# Side-chain replacements in a nanobody designed against SpoIIID

The target is the bacterial sporulation stage III transcriptional regulator SpoIIID.

Target sequence: MLTEEYGRERCETIAEYIIRTKDTVRGAAAEFGVSKSTVHKDITERLGKISPSLSAAVKSVLEQNKAERHLRGGEATKQKYRRMKKN

Starting nanobody, numbered sequentially: EVQLVESGGGLVQPGGSLRLSCAASDYTVSTGYMGWYRQAPGKGREFVAAILSEGITAYADSVKGRFTISRDNSKNTVYLQMNSLRAEDTAVYYCAAHGSGRSGYDYWGQGTQVTVSS

In silico complex, binder last:
Amino acid sequence: MLTEEYGRERCETIAEYIIRTKDTVRGAAAEFGVSKSTVHKDITERLGKISPSLSAAVKSVLEQNKAERHLRGGEATKQKYRRMKKN
Amino acid sequence: EVQLVESGGGLVQPGGSLRLSCAASDYTVSTGYMGWYRQAPGKGREFVAAILSEGITAYADSVKGRFTISRDNSKNTVYLQMNSLRAEDTAVYYCAAHGSGRSGYDYWGQGTQVTVSS
Repeated sequence: MLTEEYGRERCETIAEYIIRTKDTVRGAAAEFGVSKSTVHKDITERLGKISPSLSAAVKSVLEQNKAERHLRGGEATKQKYRRMKKN
Repeated sequence: EVQLVESGGGLVQPGGSLRLSCAASDYTVSTGYMGWYRQAPGKGREFVAAILSEGITAYADSVKGRFTISRDNSKNTVYLQMNSLRAEDTAVYYCAAHGSGRSGYDYWGQGTQVTVSS
């Protein structure tokens, strides 16, 4: 199970998770049991090679989460608000 | 074979509205990842909006608050409602779907032209 095929599936699943939940890279890393650098590589390098559409969408979500956290302060969801305070 | 057919493009004045449609064949809209992308002449293709299996949506910052992605599962169709159109929204708009499988593929429509001009 060392093939590119397996890695591409993980990157798709991580992307879908982030788009659905609006979670952070750190949250995705915890959810999938991988490092933050692995999540970054999956969504920036690996995903971009097989699905430019998903890659563009997940990058947009991550950027918006950062901006919304900054602008909205304490109105984020309880979990998101708590994560912003730790980050 | 997956087919995506866009419609609804056209010429519209600044501040106007258009509704794009993307009818899908051999791809189930209600459980899929679908989105809208656009490409202006001489530029790269950029993300506009996406809708996920549970109806969760995402938007590019440049269109947030003006564009709304939605779907009608009974017609197996995804829509993009575009309000408050600006000249910089002029582009070919593409519907895309991300297929599942061992490694998944992106599927793309032929595109529909949206021109915002006085």

All structures and binding outcomes here are computed predictions, not measurements.

## Candidate 1: Ala58→Gln + Ser100→Arg

Against the working design, initially the starting nanobody, the Ala58→Gln + Ser100→Arg variant loses heavily on predicted affinity. Ala58 in the binder's CDR2 only grazes target Val61, and Ser100 in CDR3 has no stable partner. Both replacements add long polar side chains, but the variant cannot be placed reliably on the target, so their contacts are unknown.

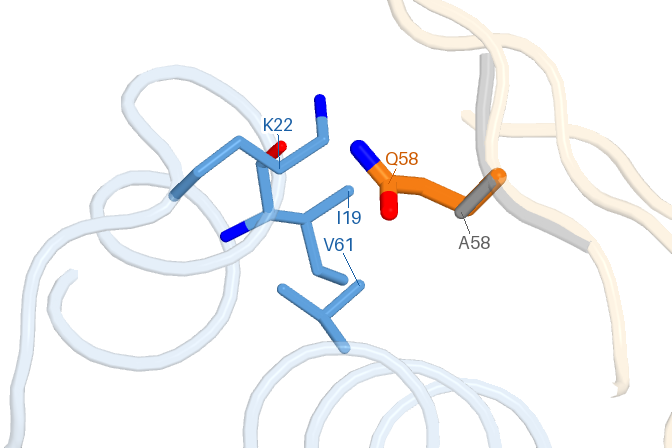
Ala58→Gln overlaid on the earlier pose near target Ile19, Lys22 and Val61, with the old side chain gray, the new one orange and target residues blue. Here and below, any dashes link polar atoms that lie close in one sampled model; the text goes by what most predictions agree on, which may be fewer bonds.

## Candidate 2: Leu52→Lys + Ala96→Ser

With Leu52→Lys + Ala96→Ser, predicted binding suffers severely. The binder's CDR2 Leu52 rests against target Ile19 and Arg20, while CDR3 Ala96 brushes target Ser53. No dependable pose emerges. Lysine would bring positive charge beside an arginine and a hydrophobic side chain, a plausible liability, although the serine may also contribute.

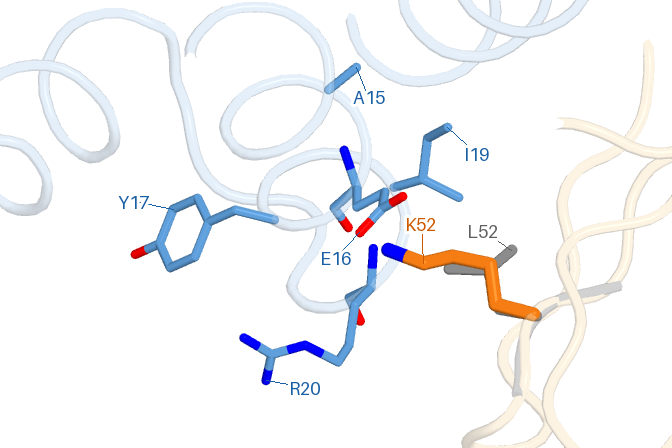
Leu52→Lys superimposed on the earlier pose, with target Glu16, Ile19 and Arg20.

## Candidate 3: Tyr33→Asn + Tyr59→Asn

After Tyr33→Asn + Tyr59→Asn, modelled binding moves downward from the working design, and the pose becomes uncertain. The binder's CDR1 Tyr33 lies against target Glu16 and Leu54, and a small polar asparagine probably covers that leucine poorly. CDR2 Tyr59 hydrogen-bonds to target Gln64 through its backbone, so any cost there would presumably be indirect.

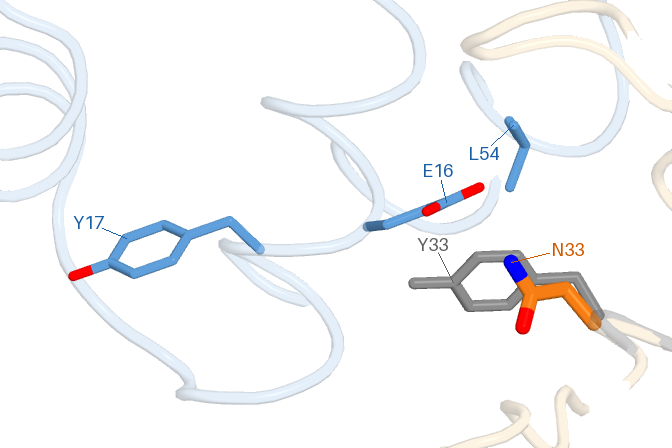
Tyr33→Asn laid over the earlier pose beside target Glu16, Tyr17 and Leu54.

## Candidate 4: Leu52→Arg + Ser103→Asp

Placing Leu52→Arg + Ser103→Asp on the binder sends predicted binding far below the working design's. Arginine exchanges leucine's nonpolar contact with target Ile19 and Arg20 for a potentially repulsive charge. Aspartate adds negative charge where CDR3 Ser103 skims target Arg8 and Glu12. Either could matter, and the modelled complex is too uncertain to distinguish them.

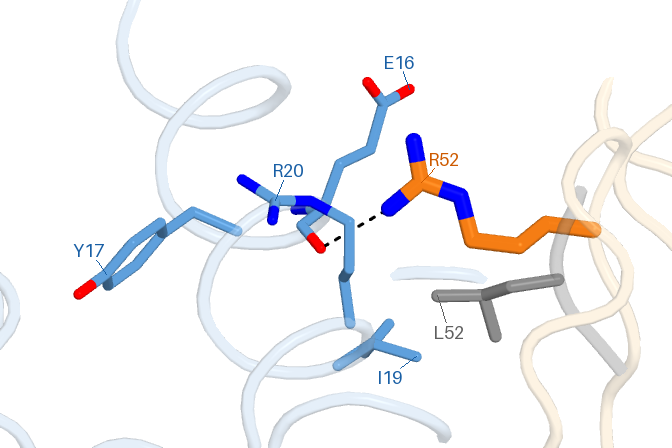
Leu52→Arg with target Glu16, Tyr17, Ile19 and Arg20.

## Candidate 5: Ser100→Arg

The Ser100→Arg variant underperforms the working design in predicted binding. The binder's serine has no persistent contact to lose, and arginine might seem suited to the glutamates of the nearby target helix. Yet no reliable pose results in this background, and the contacts leave the decline unexplained.

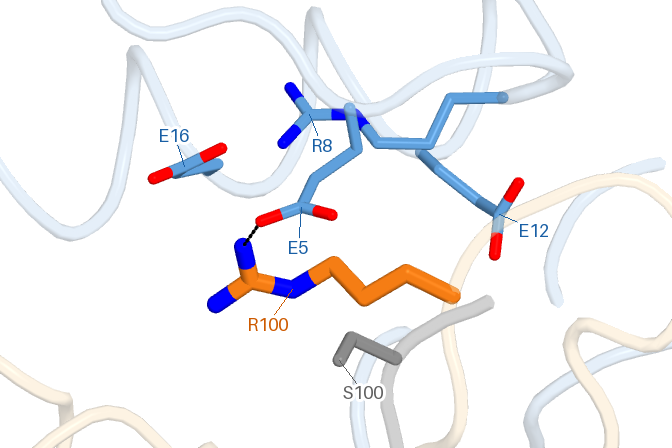
Ser100→Arg with target Glu5, Arg8, Glu12 and Glu16.

## Candidate 6: His98→Arg

Given His98→Arg, the binder is expected to bind the target much worse. Its CDR3 His98 hydrogen-bonds to target Glu12 and Ser51 while packing against Glu12 and Leu54. Arginine could complement the glutamate's charge, but yields no convincing pose. The compact imidazole probably bridges these partners with a geometry that a longer side chain cannot reproduce.

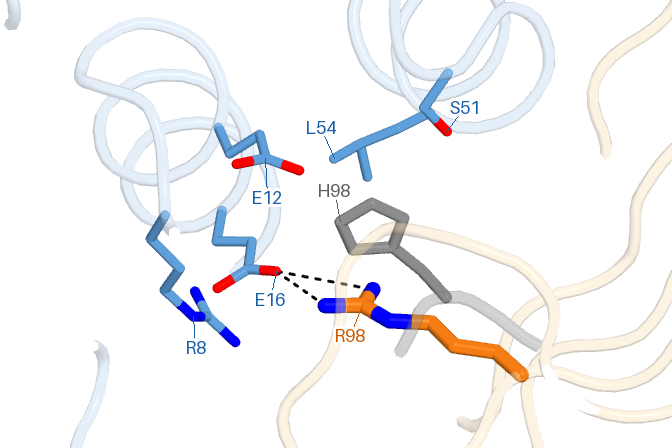
His98→Arg among target Arg8, Glu12, Glu16, Ser51 and Leu54.

## Candidate 7: Leu52→Phe + Ser103→Asn

Against the working design, Leu52→Phe + Ser103→Asn loses on computed affinity, with the binder's placement unresolved. Phenylalanine keeps position 52 hydrophobic, but its rigid ring may fit poorly against target Ile19 and Arg20. Asparagine enlarges a residue that only just reaches target Arg8 and Glu12, and its share of the loss is unknown.

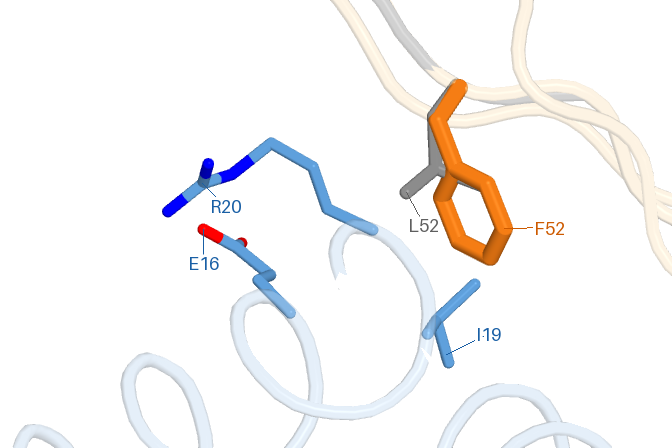
Leu52→Phe overlaid on the earlier pose, with target Glu16, Ile19 and Arg20.

## Candidate 8: Ala96→Tyr + Gly101→Asp

With Ala96→Tyr + Gly101→Asp, expected binding suffers greatly. These small CDR3 residues make marginal contact with target Ser53 and Glu9, respectively. Tyrosine may crowd the region around Ser53, while aspartate may repel Glu9 or restrict the loop. Without a trustworthy pose, both explanations remain conjecture.

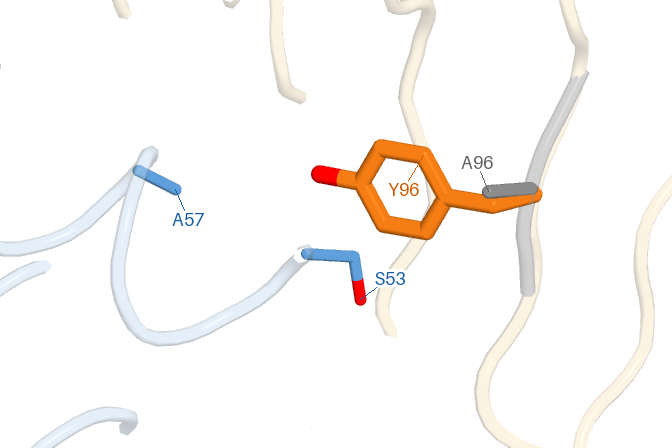
Ala96→Tyr superimposed on the earlier pose near target Ser53 and Ala57.

## Candidate 9: Ala58→Gln

After Ala58→Gln alone, modelled binding moves sharply downward from the working design, and no well-defined complex is obtained. The binder's alanine offers only a glancing contact with target Val61, so lost packing hardly accounts for the drop. The larger glutamine appears to be poorly accommodated in this particular CDR2 context.

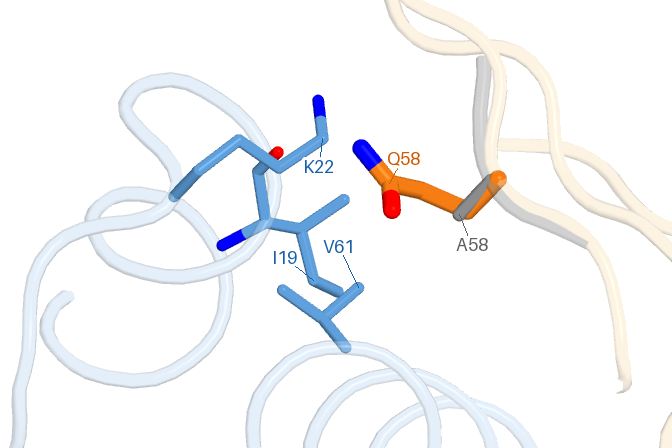
Ala58→Gln laid over the earlier pose near target Ile19, Lys22 and Val61.

## Candidate 10: Thr57→Ser + Tyr59→Val

Thr57→Ser + Tyr59→Val on the binder brings predicted binding down and leaves the pose in doubt. Thr57 lightly meets target Lys22, and Tyr59 uses its backbone to bond with target Gln64. Neither contact obviously requires the original side chain, so the cause may lie in how these residues support CDR2.

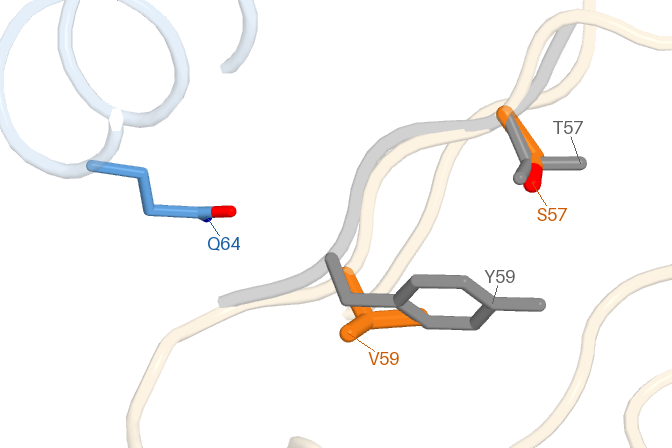
Tyr59→Val and Thr57→Ser overlaid on the earlier pose, with target Gln64.

## Candidate 11: Tyr33→Leu + Gly101→Asn

The Tyr33→Leu + Gly101→Asn variant roughly matches the working design in predicted binding. The binder's Leu33 retains packing against target Leu54 but gives up Glu16, and Asn101 lacks glycine's faint contact with target Glu9. Hydrophobic cover for Leu54 may thus be the main role of position 33. Neither replacement is kept.

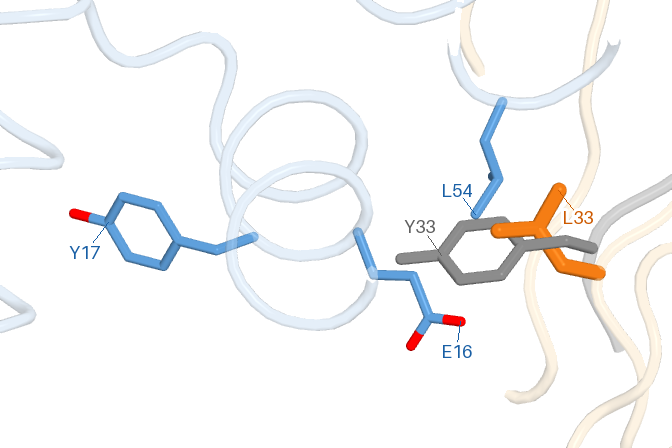
Tyr33→Leu beside target Glu16, Tyr17 and Leu54.

## Candidate 12: Leu52→Ile + Gly104→Gln

Given Leu52→Ile + Gly104→Gln, the binder is predicted to bind less well, and its orientation is no longer clear. Isoleucine branches closer to the backbone than leucine, which could disturb packing against target Ile19 and Arg20. Equally, glutamine adds bulk where CDR3 Gly104 passes close to target Glu12 and Ile50.

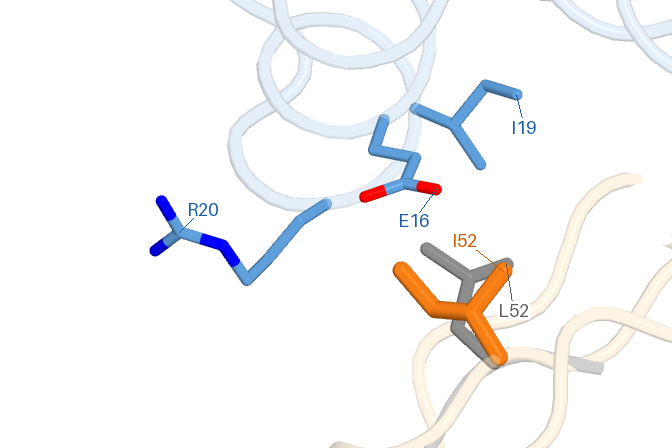
Leu52→Ile superimposed on the earlier pose, with target Glu16, Ile19 and Arg20.

## Candidate 13: Ile56→Thr

Against the working design, Ile56→Thr wins on predicted affinity by a wide margin. This CDR2 residue packs against target Arg20 both before and after the change. The new contacts arise elsewhere: binder Glu54 now also packs against Arg20, and binder Tyr33 reaches target Ala57.

Threonine retains isoleucine's β-branching but is smaller and carries a hydroxyl. It plausibly suits the charged surroundings of Arg20 better and lets neighbouring residues settle against the target. This candidate becomes the working design.

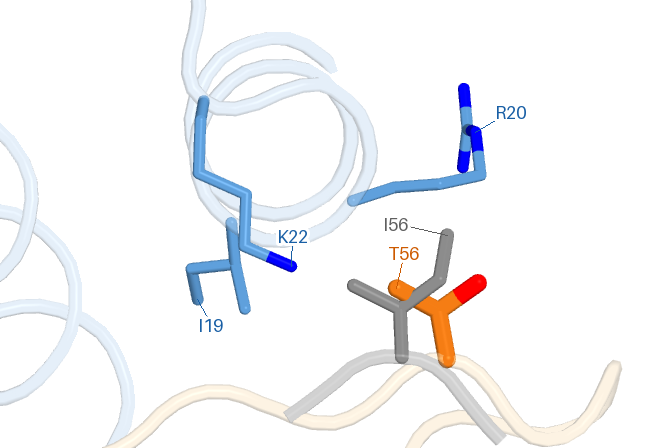
Ile56→Thr beside target Ile19, Arg20 and Lys22.

## Candidate 14: Leu52→Phe + Ala96→Thr

With Leu52→Phe + Ala96→Thr, predicted binding suffers badly relative to the new working design. Both binder side chains grow, one against target Ile19 and Arg20 and the other at the edge of target Ser53. Crowding at either site is conceivable, but the model settles on no credible arrangement.

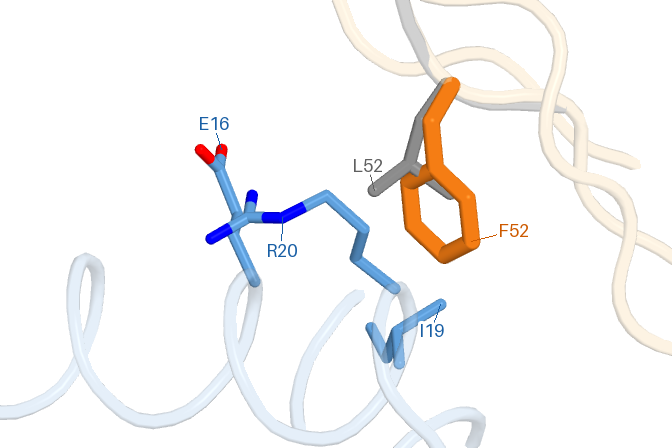
Leu52→Phe laid over the earlier pose near target Glu16, Ile19 and Arg20.

## Candidate 15: Ala58→Gln + Ser100→Arg

After Ala58→Gln + Ser100→Arg, modelled binding moves upward from the Thr56 working design. Where the binder's Ala58 only skirts target Ile19, Lys22 and Val61, Gln58 packs against Val61 and hydrogen-bonds to Lys22, Ser60 and Gln64. Its amide can both donate and accept hydrogen bonds, which suits these polar partners.

The binder's Arg100, replacing an unengaged serine, lies along target Glu12 and Glu16, forms salt bridges with them and hydrogen-bonds to target Thr13. Elsewhere, binder Asp61 gains a hydrogen bond to target Gln64, and binder His98 gains packing against Glu12. Binder Lys64 loses its hydrogen bond to target Gln64 and its salt bridge with target Glu68.

Both replacements are carried forward, although their separate contributions here are unknown. The same pair lowers predicted binding greatly in candidate 1, which differs only in having Ile56. Thr56 may therefore stabilize a pose in which the longer side chains find their partners.

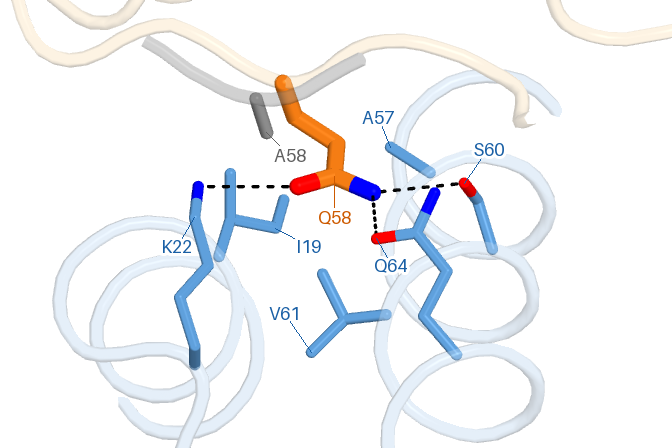
Ala58→Gln among target Ile19, Lys22, Ala57, Ser60, Val61 and Gln64.

## Candidate 16: Ser103→Gly

Ser103→Gly on the binder leaves predicted binding essentially level with the working design. Serine and glycine alike make only a passing contact with target Arg8, suggesting that the hydroxyl contributes little. The working design retains Ser103.

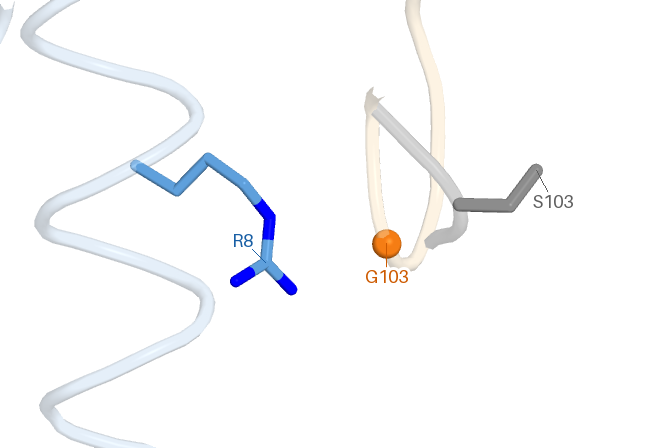
Ser103→Gly near target Arg8.

## Candidate 17: Asp106→Ser

The Asp106→Ser variant greatly underperforms the working design in predicted binding. The binder's CDR3 Asp106 packs against and hydrogen-bonds to target Ser51 and Ser53, also engaging the Ser53 backbone where a loop leads into a helix. A carboxylate is well suited to accepting such bonds. The shorter, neutral serine probably cannot sustain this network, and the variant has no reliable pose.

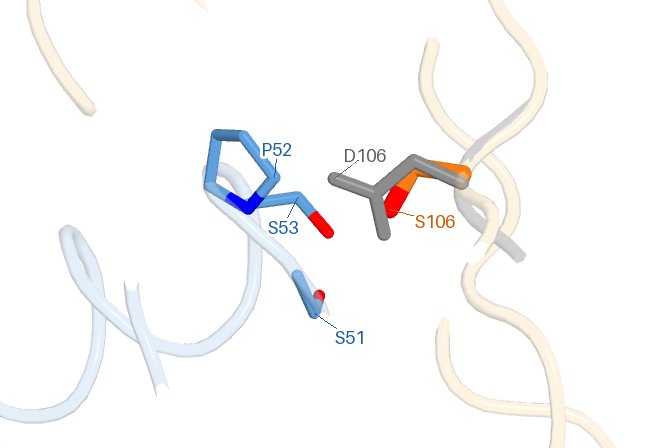
Asp106→Ser overlaid on the earlier pose beside target Ser51, Pro52 and Ser53.

## The design with Ile56→Thr + Ala58→Gln + Ser100→Arg

Candidate 15 is the best design overall, with a confidently modelled interface and far stronger predicted binding than the starting nanobody.

Final sequence: EVQLVESGGGLVQPGGSLRLSCAASDYTVSTGYMGWYRQAPGKGREFVAAILSEGTTQYADSVKGRFTISRDNSKNTVYLQMNSLRAEDTAVYYCAAHGRGRSGYDYWGQGTQVTVSS

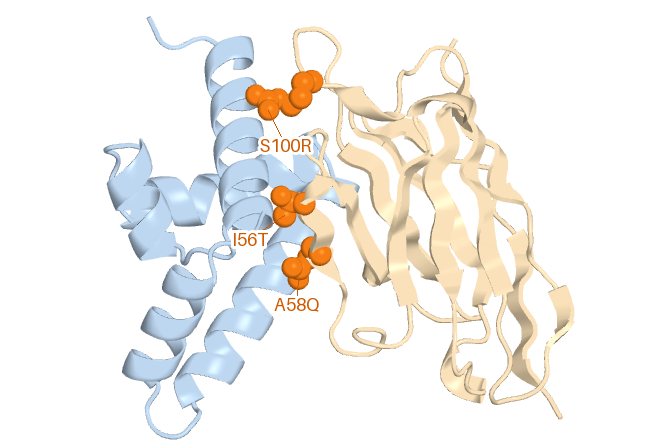
The final complex, with the target pale blue, the binder pale orange and the side chains that differ from the start as orange spheres.

## What the predictions favor against SpoIIID

Around target Ser51 and Ser53, the predictions favor precisely placed hydrogen-bonding groups: the binder's Asp106 carboxylate and His98 imidazole, the latter also reaching target Glu12. Binder Tyr37 and Trp108 pack against Ser53, and Phe47 covers target Ala56, Ala57 and Ser60, although these framework positions are untested. Target Leu54 appears to prefer a hydrophobic residue at binder position 33, either tyrosine or leucine.

At target Ile19 and Arg20, the favored arrangement is binder Leu52 with a small, polar Thr56, alongside Glu54, which forms a salt bridge with Arg20 in the final model. With Thr56 present, the predictions also favor the pairing of binder Gln58, facing target Lys22, Ser60 and Gln64, and binder Arg100, facing the acidic Glu12 and Glu16.

The clearest changes to avoid are His98→Arg, Asp106→Ser, and Gln58 or Arg100 while Ile56 remains. Every candidate altering binder Leu52, Tyr59 or Ala96 also has weaker predicted binding, though always with another replacement present, so retaining these residues is a precaution rather than an established requirement.